The target, 6,7-dimethyl-8-ribityllumazine synthase: MEHFEKGVVTKAGLNGTGLRVLIVHTRWNLPVVEALVKGTVNTLQAHGVEATNIVIKDVPGAYELPFASQSLLQSAKVPFDACISIGVLIKGSTMHFEYIADATSQGLMRVGLDTRIPVIFGVLTCLTEDQAFERAGLGRGPSKGHNHGEDWAQAAIEMALLNRG

The starting nanobody: QVQLQESGGGLVQAGGSLRLSCAASGSISSFNRVGWYRQAPGKQRELVAHSLFDVVNQYADSVKGRFTISRDNAKNTVYLQMNSLKPEDTAVYYCNAKKFKDGISRYDYWGQGTQVTVSS

In silico complex, binder last:
């Protein structure tokens, strides 16, 4: 797998120029969420998505992501080309994690299908805090891990371009 | 528990420049949004510029290309550089900073405001 360099992007790479992207993120597990949002935004801009075309909104938690994503996509005066819904769930001592993860996953799938706007599932569902940190590129051990926000940004651009075609 | 104090306002001729500063009494490095709003006589307060997650800056259409937001986390200060000022920019300018506490709560802090008057 290769990333296209700036000089080649316009011919064969992911070109986000002109795309308008909605990011909706949660407020739990903030250090991880903030890193994921930063990674997502930096990657969008690196692929040509202009700052004025990136809209960032926050919601309480993952359960609110499907409603907020759908409401914001549907009410936009200038349509969005993609949505990236970002959250972090870490398994606790109750069934809360499982219920929220399932509802959020299926809800976000439904939003994309119903609005016909790509919705990228940017929700980490982790068993441990260390797993979440690693997936945000904040790994505490010898390996810092990989910021999955970068992948979500690339997926958003790819799906937006597919949908335009 | 963070207090914001604006400075740098004043009277300036059209075409001139001003730099507003917003000093915070505590750390602003963890703030998710910092920005500037303004309120002209007889109008509602409006967003001028904000810095989101310290990775993207956004501006109102009326000031795009003329104003620049920046921040210095080491000095706990937010700046608004205002160039090519117009009489329409006359307003009280307010510093604003937002920090998420948890999934339920947010902190939202406002400064007292600084007057900017642009004479024609």
């Amino acid at each position: 797998m290769e990333h296209f360099e700036k000089g080649v992007v316009t011919k064969a790479g992911l070109n986000g120029t002109g795309l308008r992207v909605l990011i909706v993120h949660t407020r739990w597990n903030l250090p991880v969420v903030e890193a994921l949002v930063k990674g997502t935004v930096n990657t969008l801009q690196a692929h040509g998505v202009e700052a004025t075309n990136i809209v960032i909104k926050d919601v309480p938690g993952a359960y609110e992501l499907p409603f907020a994503s759908q409401s914001l996509l549907q009410s936009a005066k200038v349509p969005f080309d993609a949505c990236i819904s970002i959250g972090v769930l870490i398994k606790g001592s109750t069934m809360h994690f499982e219920y929220i993860a399932d509802a959020t996953s299926q809800g976000l799938m439904r939003v994309g299908l119903d609005t016909r706007i790509p919705v990228i599932f940017g929700v980490l569902t982790c068993l441990t805090e260390d797993q979440a940190f690693e997936r945000a590129g904040l790994g505490r051990g010898p390996s810092k891990g990989h910021n999955h926000g970068e992948d979500w940004a690339q997926a958003a651009i790819e799906m937006a371009l597919l949908n335009r075609g | 528990q963070v207090q914001l104090q604006e400075s740098g306002g004043g009277l300036v001729q059209a075409g001139g420049s001003l730099r507003l500063s917003c000093a915070a009494s505590g750390s602003i490095s963890s703030f998710n949004r910092v920005g500037w709003y303004r309120q002209a006589p007889g109008k509602q307060r409006e967003l001028v510029a904000h810095s989101l997650f310290d990775v993207v800056n956004q501006y109102a259409d009326s000031v795009k290309g003329r104003f620049t937001i920046s921040r210095d986390n080491a000095k706990n200060t937010v700046y608004l550089q205002m160039n090519s000022l117009k009489p329409e920019d006359t307003a009280v300018y307010y510093c604003n900073a937002k920090k998420f506490k948890d999934g339920i709560s947010r902190y939202d802090y406002w400064g007292q405001g600084t007057q900017v008057t642009v004479s024609s």

The site comprised the target's helical residues Leu30, Glu34, Val37, Lys38, Val41, Asn42 and Gln45, strand residues His25, Ile54, Ile56 and Asp58, and loop residues Arg27, Trp28, Asn29, Ala51 and Thr52. The nanobody, numbered sequentially, lay with CDR2 around Val41 and CDR3 around Arg27. All structures and outcomes here were computed, and none was tested experimentally. Every mutation was in the nanobody, and each variant was compared with the reference, the best design up to then.

The first variant had leucine in place of Gly103, whose CDR3 backbone hydrogen-bonded to the target's Arg27. Predicted affinity fell sharply. The nanobody could not be placed reliably, perhaps because this stretch of loop could not accommodate a branched hydrophobic group.

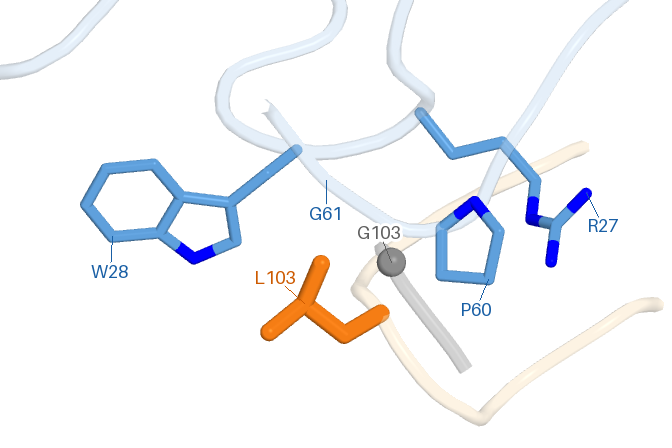
Leucine in place of Gly103 near the target's Arg27, Trp28, Pro60 and Gly61, with the old side chain gray, the new orange and target residues blue. In every panel, a dashed line is a polar contact in that particular model; the discussion ignores those that don't recur across predictions.

Asparagine in place of Gly103 changed the same hydrogen-bonding residue and was predicted to be tolerated, though not adopted. The bond survived, and Asn103 met the target's Trp28 and Pro60 while the nanobody's Asp102 and Ile104 left Trp28, apparently an even trade.

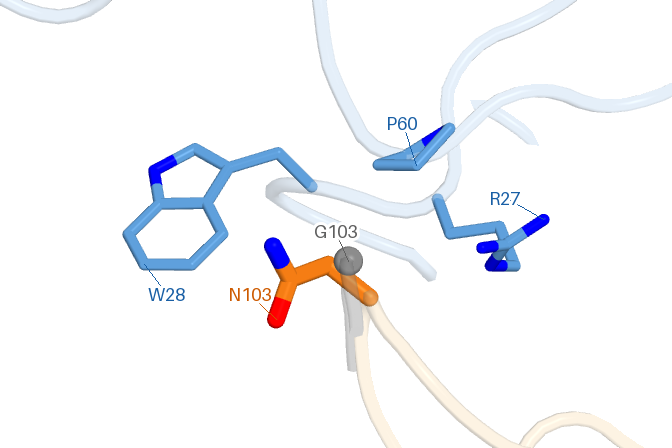
Asparagine in place of Gly103, with the target's Arg27, Trp28 and Pro60.

Next came leucine in place of Phe100, a CDR3 residue resting against the target's His25, Arg27, Leu30 and Asp58. It ranked better and became the reference. Leu100 gave up His25, while the nanobody's Ile104 exchanged its Trp28 contact for a backbone hydrogen bond to Arg27. The smaller side chain may have let the loop settle.

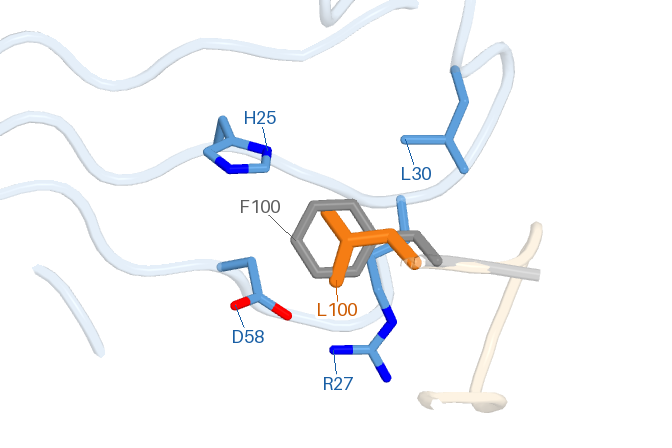
Leucine in place of Phe100, with the target's His25, Arg27, Leu30 and Asp58.

One variant combined tyrosine in place of Arg33 with serines in place of Asp102 and Gly103. The old residues had bonded to the target's Ile56 backbone, touched Trp28 and bonded to Arg27, respectively. This ranked worse. Both serines hydrogen-bonded to Arg27 through backbone, and Ser103 also bonded to Trp28, but Tyr33 only grazed the strands. Losing the CDR1 bond may have mattered, though no mutation was isolated.

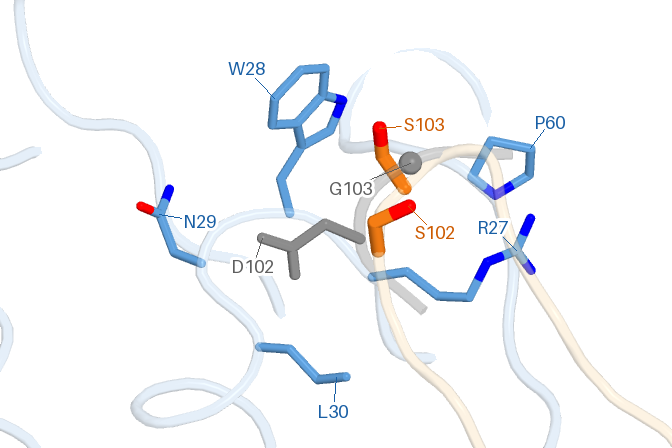
Serines in place of Asp102 and Gly103, with the target's Arg27, Trp28 and Leu30.

Glycine in place of Phe53, alanine in place of Val55 and lysine in place of Ser105 came together. In CDR2, Phe53 had covered the target's His25, Glu34, Val37, Lys38 and Ile56, and Val55 its Lys38, Val41 and Asn42; Ser105 had brushed Arg27. The set was predicted to be severely damaging. No dependable complex emerged, plausibly because so much nonpolar surface was removed.

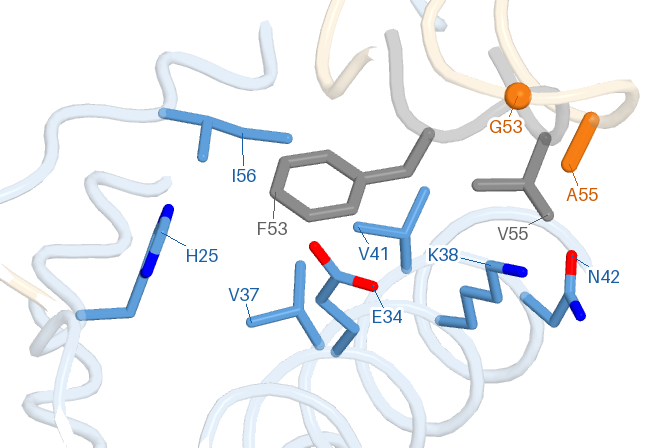
Glycine in place of Phe53 and alanine in place of Val55, overlaid on the earlier pose near the target's Val37, Lys38 and Val41.

Another variant carried methionine in place of Arg33, tryptophan in place of Val55 and leucine in place of Val56. Arg33 had bonded to the target's Ile56, and both valines had touched its Val41. Predicted affinity dropped steeply. Met33 made no lasting contact, Trp55 lacked the valine's backbone bond to Gln45, and Leu56 touched only Val41. The nanobody's Phe53 also lost His25 and Ile56, suggesting that added bulk displaced CDR2.

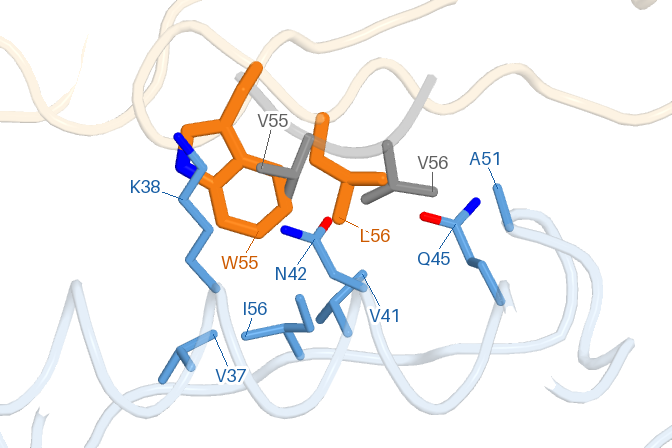
Tryptophan in place of Val55 and leucine in place of Val56, with the target's Val37, Lys38 and Val41.

Arginines were then introduced in place of Ser30, which was clear of the target, and Lys101, which skimmed its Arg27 and Leu30. The pair was predicted to impair binding. Contacts were unchanged and offered no explanation.

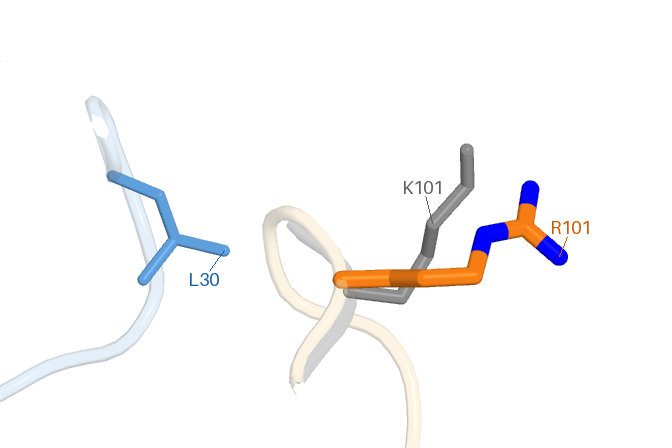
Arginine in place of Lys101, with the target's Leu30.

With arginine in place of Ser105, at the fringe of the target's Arg27, predicted affinity held level and the reference stayed. The longer side chain remained just as peripheral.

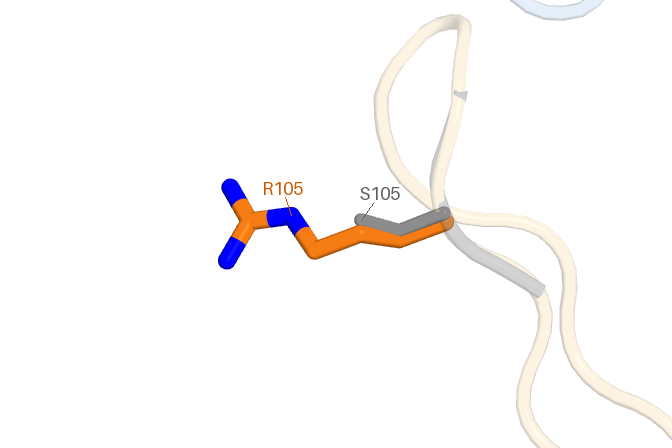
Arginine in place of Ser105, with no target residue close enough to draw.

Proline in place of that same Ser105 was paired with arginine in place of Lys98, which had no stable target contact. The variant ranked about equally and was not kept. Neither new residue engaged the target. The nanobody's Arg33 lost its bond to Ile56 while its Arg106 moved away from the like-charged Arg27, changes that may have cancelled.

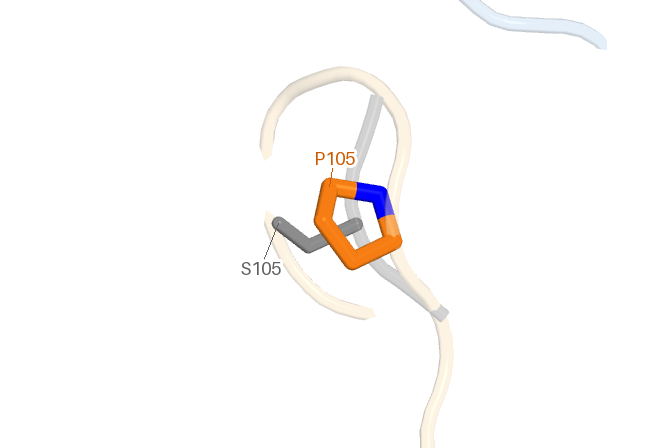
Proline in place of Ser105, with no target residue within drawing range.

Aspartate in place of Gly103 put a charge where the backbone bonded to the target's Arg27. Predicted affinity fell. Asp103 lost hold of the target, and the neighboring Asp102 left Trp28. Since the similarly sized asparagine had been tolerated, charge seemed the likelier problem, perhaps through repulsion between adjacent aspartates.

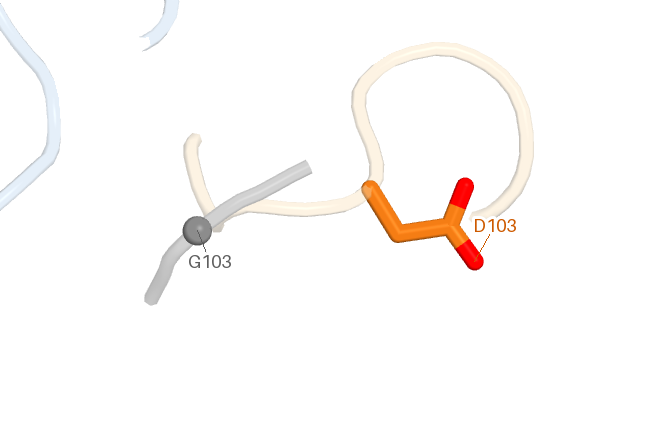
Aspartate in place of Gly103, with the old binder overlaid on the new pose and no target residue near enough to draw.

Proline in place of Asn57, a CDR2 residue in only glancing contact with the target's Ala51, ranked far worse. The binding mode became uncertain. Proline restricts the backbone and lacks an amide hydrogen, so it may have distorted the segment carrying the nanobody's Val56 and Gln58.

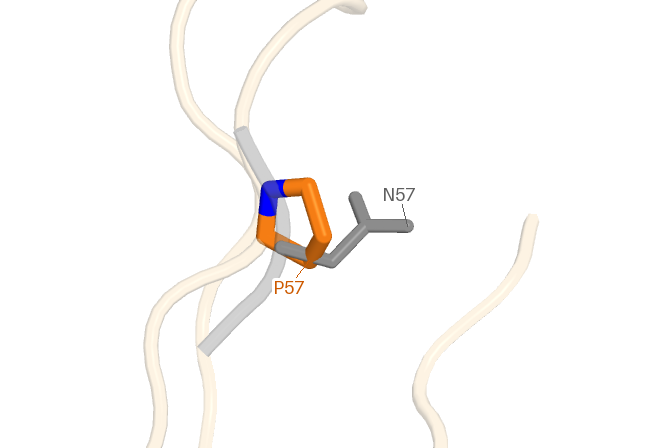
Proline in place of Asn57, with no target residue close enough to show.

Leucine in place of Val56 was then tried alone, where valine had touched the target's Val41, Gln45 and Ala51. It was predicted to improve binding and was carried forward. Leu56 left Gln45 and reached the target's Ile54 and Ile56, probably filling the hydrophobic space between helix and strand more fully. The earlier loss with this leucine therefore likely involved its companion mutations.

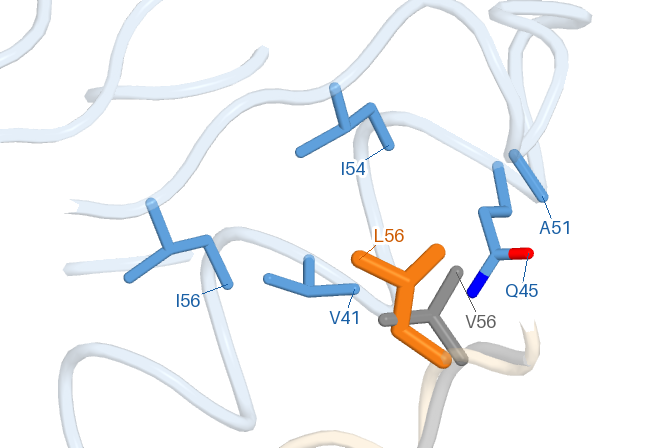
Leucine in place of Val56, with the target's Val41, Ala51, Ile54 and Ile56.

Threonine in place of Ile104 accompanied proline in place of Arg106. Ile104 had only lightly touched the target's Arg27, while Arg106 had lain against it and formed a salt bridge with Asp58. Predicted affinity rose, giving a new reference. Thr104 made a backbone hydrogen bond to Arg27, and Pro106 rested against that arginine without the salt bridge. Reduced repulsion or a stiffer loop could have helped, but the mutations were not separated.

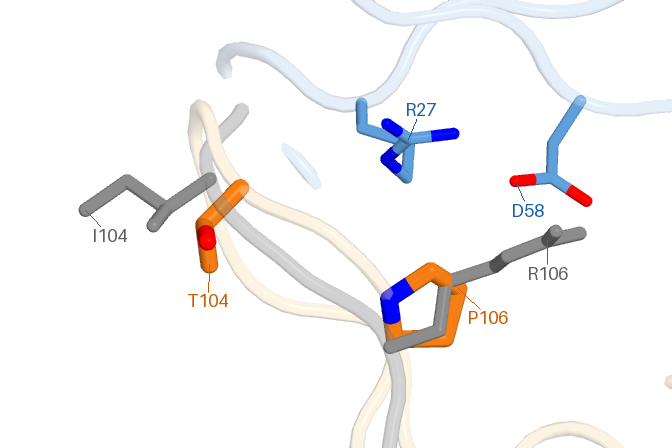
Threonine in place of Ile104 and proline in place of Arg106, with the target's Arg27 and Asp58.

The next variant had lysine in place of Arg33, asparagine in place of Phe53 and tryptophan in place of Pro106. Arg33 by then merely grazed the target's Ile56, Phe53 spanned helix and strands, and Pro106 touched Arg27. The combination was predicted to impair binding severely, and no trustworthy pose was found. Loss of the aromatic ring at 53 was again a suspect, though again not isolated.

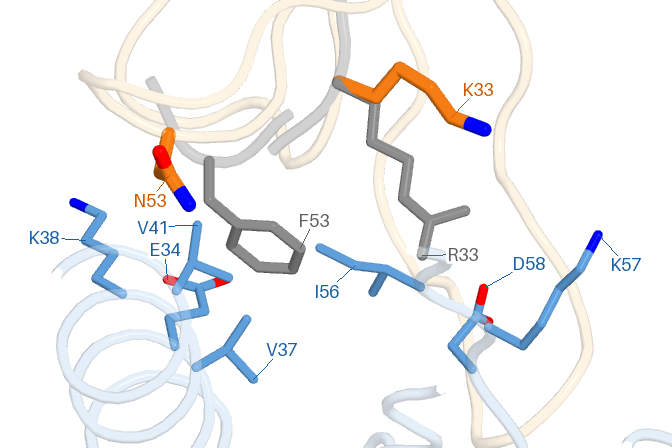
Lysine in place of Arg33 and asparagine in place of Phe53, overlaid on the earlier pose near the target's Glu34, Val37 and Ile56.

Tyrosine in place of Phe53, in that same patch, came with arginines in place of Lys98, still clear of the target, and Lys101, still skimming Arg27 and Leu30. This was predicted to be advantageous and became the reference. Tyr53 kept the ring's contacts and hydrogen-bonded to the target's His25. Arg98 formed a salt bridge with Asp58 despite nearing Arg27, perhaps taking the role Arg106 had vacated, while Arg101 stayed marginal. Either new interaction might have offset the nanobody's lost contacts with Glu34 (from Asn32) and Ile56 (from Leu52 and Leu56).

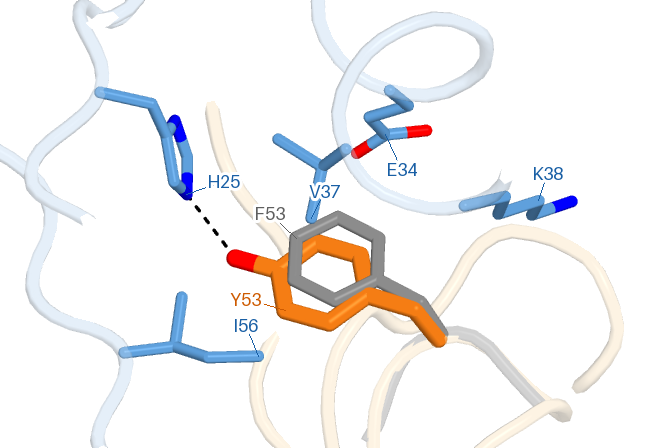
Tyrosine in place of Phe53, with the target's His25, Glu34, Val37, Lys38 and Ile56.

Threonine in place of Asp102, which lay against the target's Trp28 and Leu30, left the ranking about the same and the reference unchanged. Thr102 kept only Trp28, suggesting that the negative charge was dispensable.

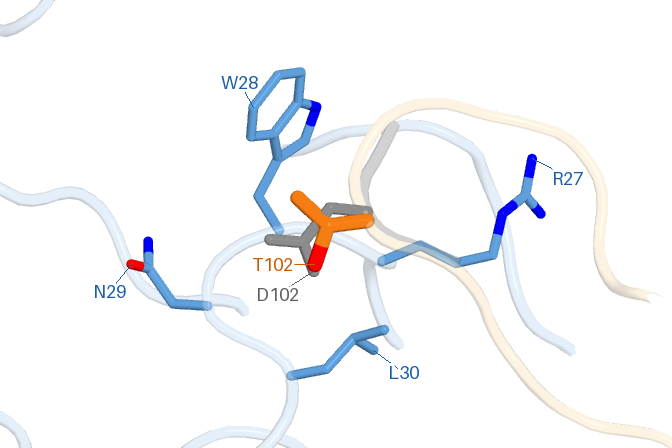
Threonine in place of Asp102, with the target's Arg27, Trp28 and Leu30.

Leucine in place of Asp102, facing the same target residues, was predicted to be damaging. It too kept only Trp28, so contacts did not explain the difference from threonine; a small polar residue may simply have suited the loop better.

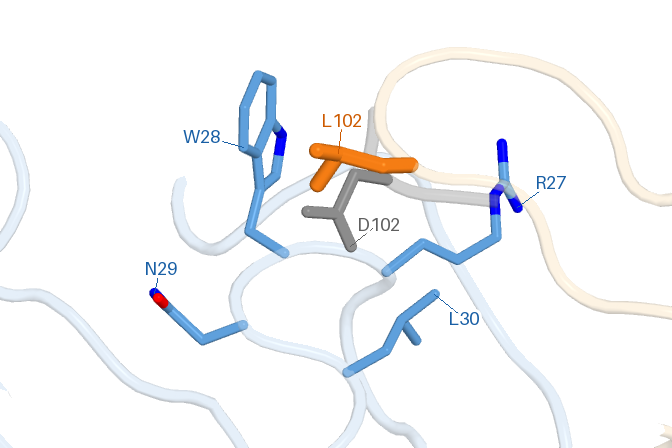
Leucine in place of Asp102, with the target's Arg27, Trp28 and Leu30.

Asparagine in place of Val55, which sat against the target's Lys38, Val41 and Asn42, ranked worse. Asn55 kept the backbone bond to Gln45 and gained a hydrogen bond to Asn42, but lost the packing. The new bond apparently could not repay that loss.

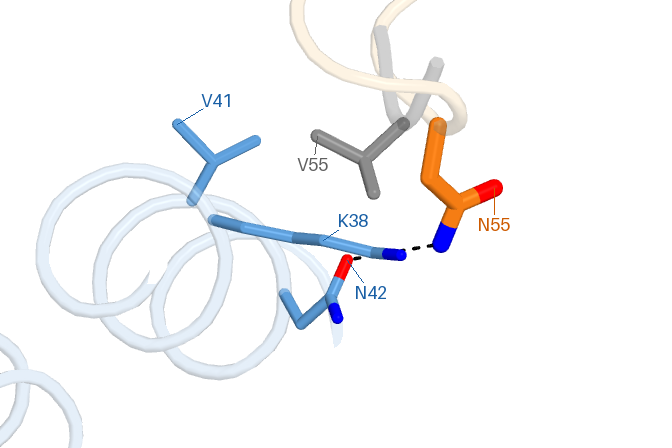
Asparagine in place of Val55, with the target's Lys38, Val41 and Asn42.

The best design carried Tyr53, Leu56, Arg98, Leu100, Arg101, Thr104 and Pro106, and ranked far better than the start, with a confidently predicted interface: QVQLQESGGGLVQAGGSLRLSCAASGSISSFNRVGWYRQAPGKQRELVAHSLYDVLNQYADSVKGRFTISRDNAKNTVYLQMNSLKPEDTAVYYCNARKLRDGTSPYDYWGQGTQVTVSS

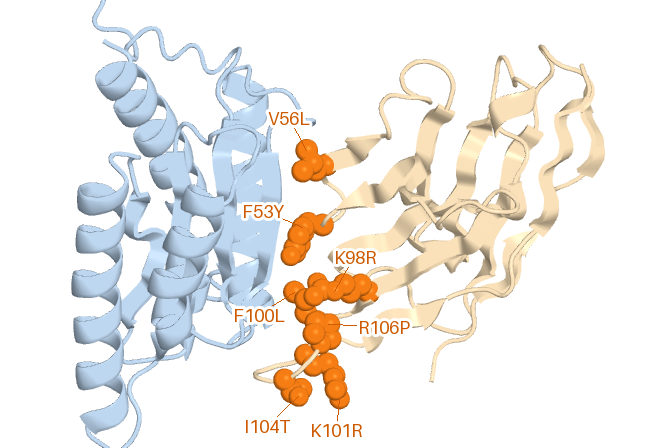
The final complex, with the target pale blue, the nanobody pale orange and side chains differing from the start as orange spheres.

In CDR2, the predictions favored an aromatic residue at 53 between the target's His25 and Val37, valine at 55 against the helix, and leucine at 56 reaching toward Ile54, while the nanobody's Gln58 bonded to the backbone of Ala51 and Ile54. In CDR3, they favored leucine over phenylalanine at 100, a small polar residue at 102, and glycine or asparagine at 103, with the backbone bonded to the target's Arg27. Arg98 paired with Asp58, Thr104 and Pro106 were favored only within combinations, as was Tyr53. The predictions argued against proline at 57, leucine or aspartate at 103, leucine at 102 and asparagine at 55 and, less directly, against shrinking 53 or putting tryptophan at 55.